The target is flagellin from Geminicoccus.

Target sequence: MTERIGDFAHQTRLADMMGATRARVRGLETDVVTGKSTRSFAEIPQDTGLLLRTREQLASARSFIAQNERLTNEIQVMDGALGSIVSMAERLRTLLVQRLNDPTGQEMPLDIEAAAMLEEVVASLNTTSDGRYLFAGTATDRRPVTLPTAPLITDNPTLYYAGDGRSRTVWLDRDVAVGLPARADDPAFAQLIAALGTAVAAHGSGDRAQLESALTRAEQALAGVVELRSRIGAVAGRVEDVTEHQRDTVLYLDETRAAIEDTDIAAAMTGMAQDKVAIEASYLLVSQISSLSLVDYLR

Starting binder sequence: SDRLRRFRRELRRFRREFRRRLRNGDLDFDDFKRRLIDFVLDALRRAPSISEVLDIFDDGSAFIDDLWRDQADYARRRR

Modelled complex:
Amino acid sequence: MTERIGDFAHQTRLADMMGATRARVRGLETDVVTGKSTRSFAEIPQDTGLLLRTREQLASARSFIAQNERLTNEIQVMDGALGSIVSMAERLRTLLVQRLNDPTGQEMPLDIEAAAMLEEVVASLNTTSDGRYLFAGTATDRRPVTLPTAPLITDNPTLYYAGDGRSRTVWLDRDVAVGLPARADDPAFAQLIAALGTAVAAHGSGDRAQLESALTRAEQALAGVVELRSRIGAVAGRVEDVTEHQRDTVLYLDETRAAIEDTDIAAAMTGMAQDKVAIEASYLLVSQISSLSLVDYLR
Amino acid sequence: SDRLRRFRRELRRFRREFRRRLRNGDLDFDDFKRRLIDFVLDALRRAPSISEVLDIFDDGSAFIDDLWRDQADYARRRR
């Protein structure tokens, strides 16, 4: 009985608060309609709705620009990591060709070099930016690469990858999105890790079949990382193009806002003008808040 | 201004609550919207000038975009 009364009291309090909010908005509307300053507004062109929509567009664009500039910095860190990995793949290919062309074993110690390169590839794939792992998919709080103690000689990313299988999507604007395709489970990285592990394992024996297999994987990995880096470069270009357009839009809208504000503020010298702006701002913000949807959340 | 700085600080608290309740799966959207609406309307009513009304509107509009991105990020991760 008493616990059912507590639930009823909670529901009643919520309904009262919602009713009070609507009454406050209606009260603001009534104050405008009953005020004598209504005639002074009718004599001056009032672009309050346009001003507020312009300011909304400015706030939105500035927010997206700030996010997109951070994304550009993040992509630059990703590109740097990919560039290091390309360099490691190129170096591995060169060392493997040298090892295959000199069976006497007078070349640099391939196993020591490949082991050092493997550590650098892993470090590059575990790169963070602002505390987020860049190659872990949407699981940016998890280290994407942990190698087992035994050398990896197969190109199976499930043996080392701890990220997720989803690519990050970033909204550059309300209807513009890009995907970040670089995850450490990409076949190119698995191939490179396997090639490096095989190079470590095969150096001592000089097993030609294993060295040739490592070279083939290194070549496939190099081509794959270069392609991935090209795709990341294309995303970076798109982010910069959108951001530059947004900056141009901000300049234009800021000019429009300033022109309206210089006219409206200079003409609106009474409390009624402030009340009208506050009422229209209230309507627009309430509308925006009310339109927040649970649909995507519940999926 | 000190008033606007306090307003921005409270918006950040609303955003932290929104994110936390989304993660925990206990967000009551009707209650959250009501409290946010009441807060924003009170701030607009108490603003001492047209300039502060416009600043509050700008901050509110940007904040709503932040909430939209937060729920979109959460919905994508849950799939």

Every structure and outcome here is a computer's prediction about the interface, not a laboratory measurement.

The first mutant put arginine in place of the binder's Lys33 and histidine in place of its Leu67. Lys33, on helix 2, had hydrogen-bonded to the target's backbone at Ser290 and Leu292, while Leu67, on helix 3, lay against Leu292. The modelled interface deteriorated. Arginine kept those bonds and histidine still met the target's Leu292, perhaps as too polar a neighbor for it.

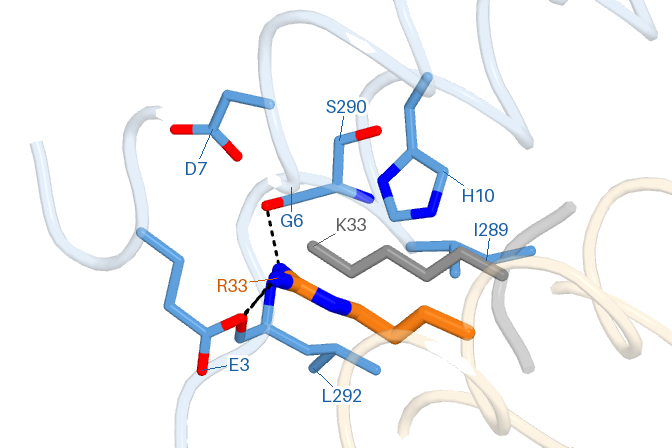
Arginine in place of Lys33 near the target's Ser290 and Leu292, with the old side chain gray, the new one orange and target residues blue. Here and below, any dashes link polar atoms that lie close in one sampled model; only those that persist from model to model count as bonds in the text.

Returning to the starting binder, the next mutant had threonine in place of both Ser61 and Ile64, and asparagine in place of Arg76. These helix 3 residues had touched the target's Glu56, Gln288 and Ile289, and Thr169, respectively. Predicted binding tightened greatly, making this the running best. Thr61 reached the target's Ala59 and hydrogen-bonded to Gln288, Thr64 stayed against Gln288, and Asn76 hydrogen-bonded to Thr169. Short polar side chains probably suited these partners.

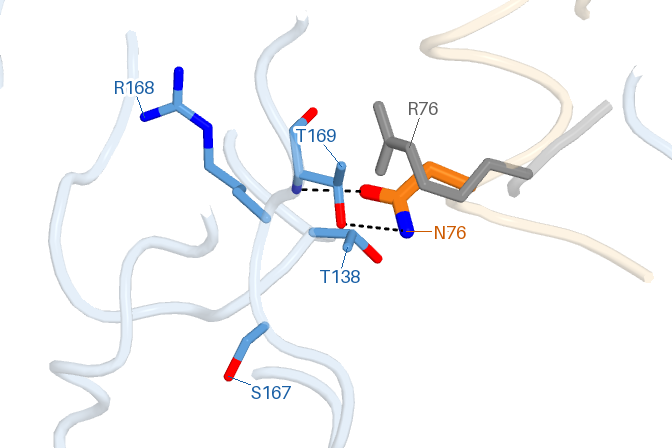
Asparagine in place of Arg76, beside the target's Arg168 and Thr169.

Then came valine in place of Ile50, proline in place of Phe57, glutamate in place of Arg69 and glutamine in place of Arg77. Phe57 had nestled among the target's Leu52, Ala281, Leu284 and Leu285; the others touched Ala273, Phe64 and Thr138, respectively. The modelled interface deteriorated severely, and the binder could not be placed reliably. Proline was the likeliest culprit, since it removed a large nonpolar ring and tends to break helices.

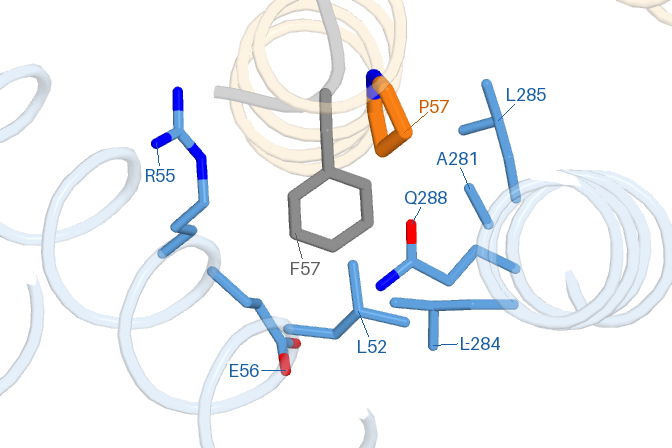
Proline in place of Phe57, near the target's Leu52, Leu284 and Leu285.

Another mutant combined serine in place of both Thr61 and Arg79, phenylalanine in place of Asp65, and glutamate in place of Arg77. Thr61 had touched the target's Glu56, Ala59 and Gln288, Asp65 paired with Arg174, Arg77 bonded to Thr138 and Thr140, and Arg79 grazed Arg166. It was predicted to bind more weakly. Ser61 kept only its bond to the target's Gln288, Phe65 moved to Ser63 and Phe64, and residues 77 and 79 bonded to Arg166 through their backbones. Lost packing at 61 may have contributed.

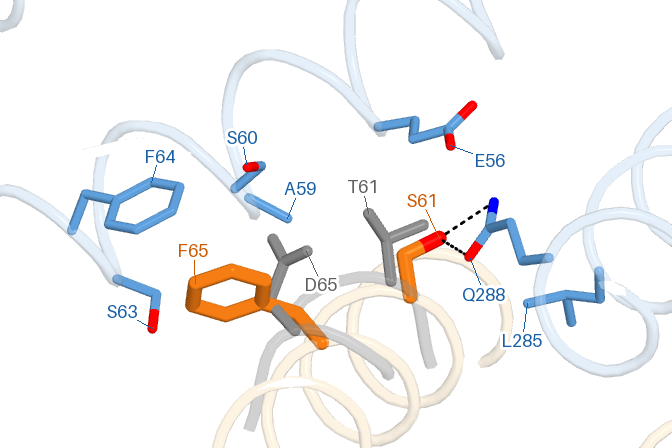
Serine in place of Thr61 and phenylalanine in place of Asp65, near the target's Phe64 and Gln288.

Serine in place of Thr61 was next paired with arginine in place of Asn76, which had hydrogen-bonded to the target's Thr169. Predicted binding weakened. Serine lost contact with the target's Ala59, and arginine rested on Thr169 without bonding to it. Either loss could have mattered.

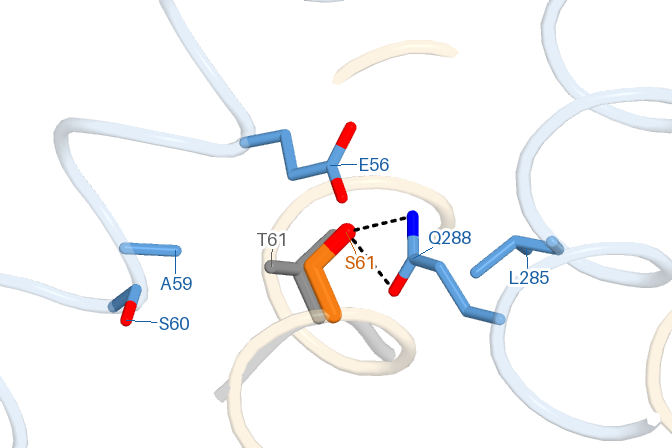
Serine in place of Thr61, near the target's Ala59 and Gln288.

Serine in place of Thr61 then accompanied glycine in place of Ala72, whose methyl group had met the target's Trp171 and Tyr297. The modelled interface deteriorated sharply. Serine again missed the target's Ala59, and glycine scarcely reached either ring. Its flexibility may also have loosened helix 3.

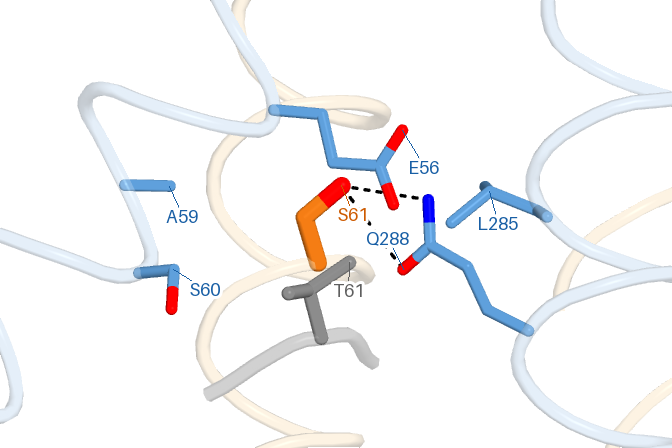
Serine in place of Thr61, with the target's Glu56, Ala59 and Gln288.

The following mutant had tyrosine in place of both Leu54 and Asp73, isoleucine in place of Phe57, and threonine in place of Asp65. Leu54 had leaned on the target's Arg55, Phe57 filled its leucine-lined site, Asp65 paired with Arg174, and Asp73 had no stable partner. Binding was predicted to be much weaker. Both tyrosines gained contacts and Thr65 shifted to the target's Ser63 and Phe64, but Ile57 reached only Ala281 and Leu285, probably leaving the site underfilled.

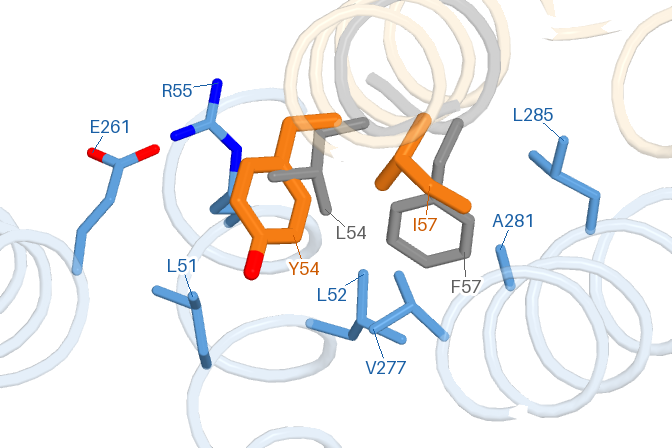
Isoleucine in place of Phe57 and tyrosine in place of Leu54, near the target's Leu52, Arg55 and Leu285.

Leucine in place of Thr61 and histidine in place of Arg77 came next. The old residues had hydrogen-bonded to the target's Gln288, and to Thr138 and Thr140, respectively. A large deterioration of the modelled interface followed. Leucine added contact with the target's Leu285 but could not bond to Gln288, and histidine lost Thr140. With the serine mutants, this suggested that position 61 benefits from both threonine's hydroxyl and its methyl.

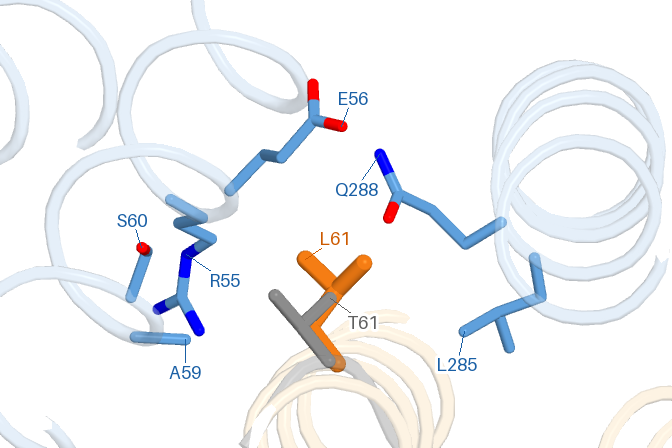
Leucine in place of Thr61, near the target's Leu285 and Gln288.

A further mutant carried isoleucine in place of Val53, glutamine in place of Asp65, arginine in place of Trp68 and phenylalanine in place of Arg69. Val53 had touched the target's Val277 and Ala278, Asp65 paired with Arg174, Trp68 lay against Trp171 and Tyr297, and Arg69 bonded to Ser63. The modelled interface improved, and all four swaps entered the running best. Ile53 extended to the target's Gln274, Arg68 hydrogen-bonded to Ser291 and the Gln288 backbone, and Gln65 and Phe69 packed against Ser63 and Phe64. Together these apparently outweighed the lost salt bridge and tryptophan packing.

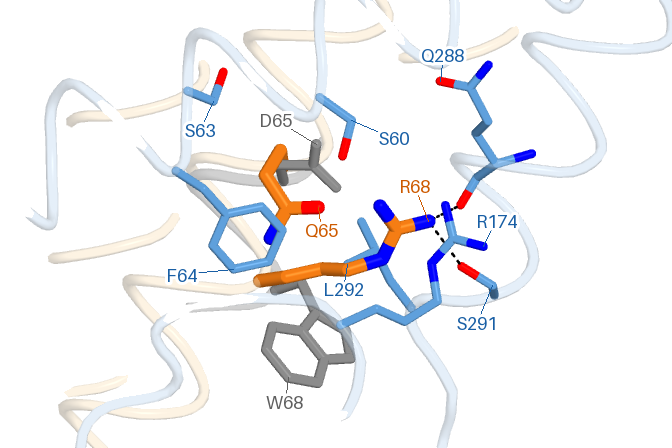
Arginine in place of Trp68 and glutamine in place of Asp65, near the target's Phe64, Gln288 and Ser291.

Phenylalanine in place of Leu54 was tried with isoleucine in place of Asp55. Leu54 had rested on the target's Leu51 and Arg55, while the binder's Asp55 only brushed that arginine. Predicted binding fell steeply, with no dependable arrangement of the complex. Tyrosine at 54 had also appeared in a much weaker prediction, so rings may fit poorly there.

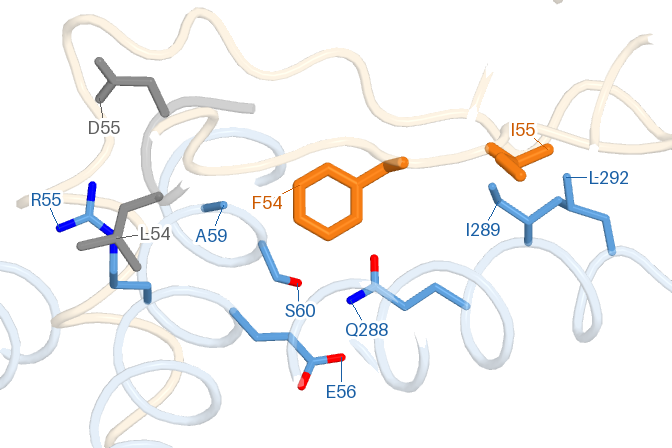
Phenylalanine in place of Leu54 and isoleucine in place of Asp55, laid onto the running best's pose near the target's Arg55.

Next were glutamate in place of Pro48, a loop residue just grazing the target's Gln274, and leucine in place of Gln71, which had touched Tyr297. This mutant was predicted to bind more tightly and became the running best. Glu48 remained peripheral, whereas Leu71 packed against the target's Leu292, Leu294 and Tyr297. Covering that hydrophobic cluster was the likelier source of the gain.

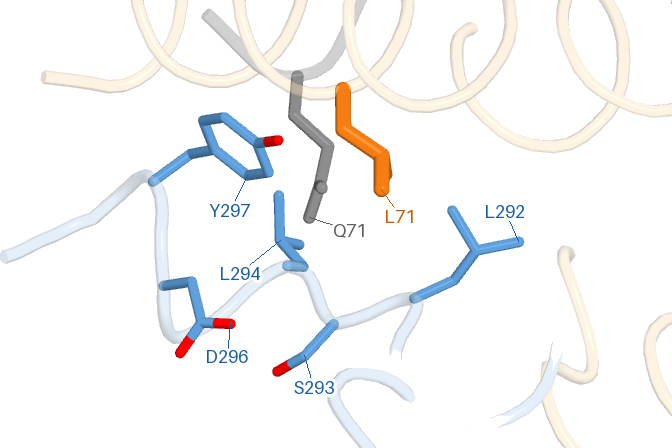
Leucine in place of Gln71, with the target's Leu292, Leu294 and Tyr297.

Glutamine in place of Leu71, which had covered that cluster, was combined with isoleucine in place of Thr64, which had touched the target's Gln288 and Leu292. The modelled interface worsened. Gln71 retained only the target's Tyr297, and Ile64 traded Leu292 for Ile289. Both thus withdrew from Leu292, again suggesting that this patch rewarded coverage.

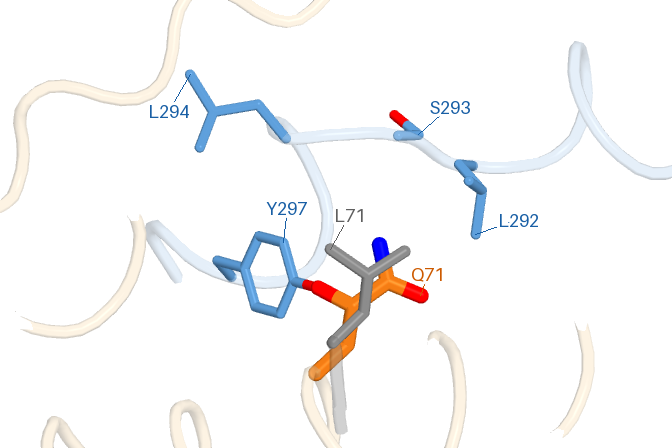
Glutamine in place of Leu71, near the target's Leu292, Leu294 and Tyr297.

Serine in place of Asp30, phenylalanine in place of Gly60 and valine in place of Tyr74 followed. Asp30 had bonded to the target's His10 and paired with Arg13, Gly60 skimmed Leu285, and Tyr74 touched Leu294. Predicted binding was essentially unchanged, so the running best stood. Serine lost the salt bridge and valine nearly lost the target's Leu294, but Phe60 packed against Leu285 and Ile289, possibly compensating.

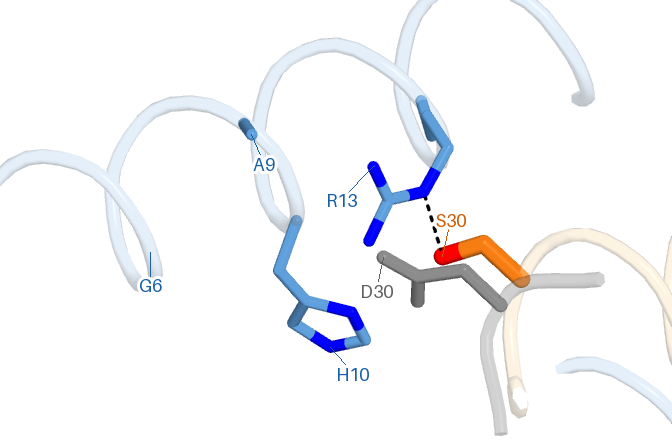
Serine in place of Asp30, beside the target's His10 and Arg13.

Another mutant had phenylalanine in place of Lys33, histidine in place of Arg34, and methionine in place of both Phe57 and Leu71. Lys33 had bonded to the target's His10 and the Ser290 and Leu292 backbone, Arg34 grazed Met17, and Phe57 and Leu71 occupied their hydrophobic patches. The modelled interface deteriorated greatly. His34 packed against the target's Met17, but Phe33 lost the hydrogen bonds, Met57 lost Leu52 and Arg55, and Met71 lost Leu294. Several anchors probably weakened together.

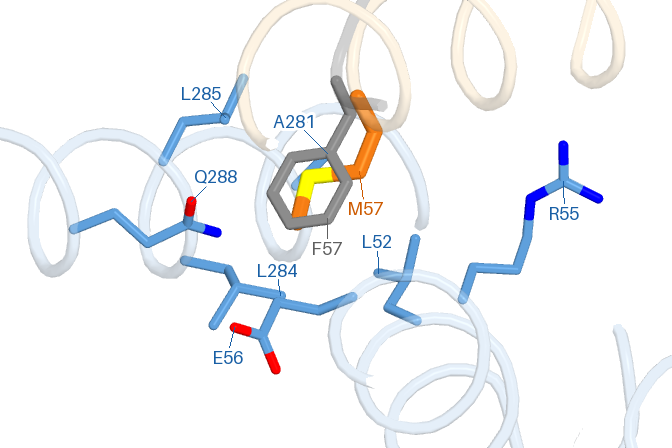
Methionine in place of Phe57, near the target's Leu52, Leu284 and Leu285.

Arginine in place of Asp31, which had no lasting target contact, was paired with serine in place of Arg79, which had bonded to the target's Arg166 and Thr169. The modelled interface held steady, and neither swap was kept. Arg31 likewise found no partner, while Ser79 lost the target's Thr169 but still bonded to Arg166 through its backbone, suggesting that these side chains mattered little.

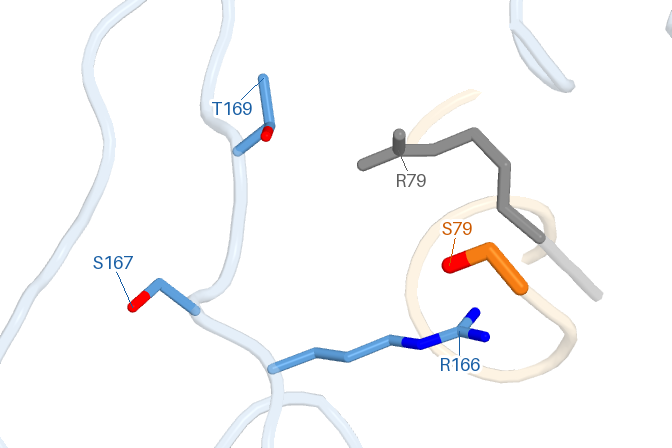
Serine in place of Arg79, near the target's Arg166 and Thr169.

The best design overall carried Glu48, Ile53, Thr61, Thr64, Gln65, Arg68, Phe69, Leu71 and Asn76. Its interface was confidently modelled, and it was predicted to bind far more tightly than the starting binder.

Final binder sequence: SDRLRRFRRELRRFRREFRRRLRNGDLDFDDFKRRLIDFVLDALRRAESISEILDIFDDGTAFTQDLRFDLADYANRRR

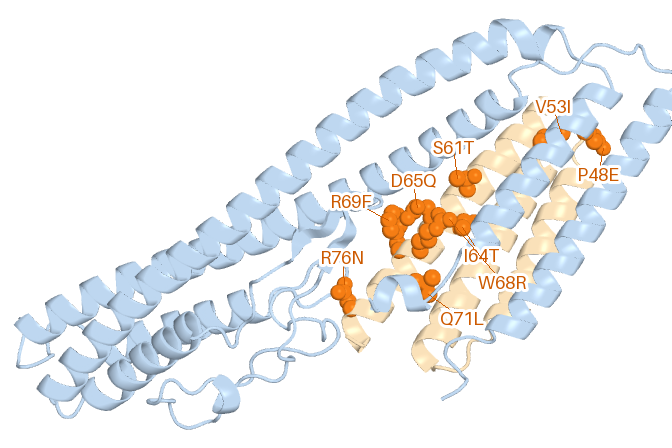
The final complex, with the target pale blue, the binder pale orange and side chains that differ from the start as orange spheres.

Because swaps always came in groups, the role of any single one remains an inference. The predictions favor a hydrophobic core, with the binder's Leu36, Ile37, Val40, Leu41, Leu44 and Ile53 along the target helix from Val277 to Ile289. They also favor Phe57 among the target's Leu52, Leu284 and Leu285, and Leu71 against Leu292, Leu294 and Tyr297.

Around that core, the modelled target prefers well-placed polar groups: the binder's Lys33 at the Ser290 and Leu292 backbone, Thr61 and Thr64 at Gln288, Arg68 at Ser291, and Asn76 at Thr169. The predictions argue against replacing the binder's Phe57 or Thr61, and against a ring at 54, histidine at 67, glutamine at 71, or proline or glycine introduced into helix 3.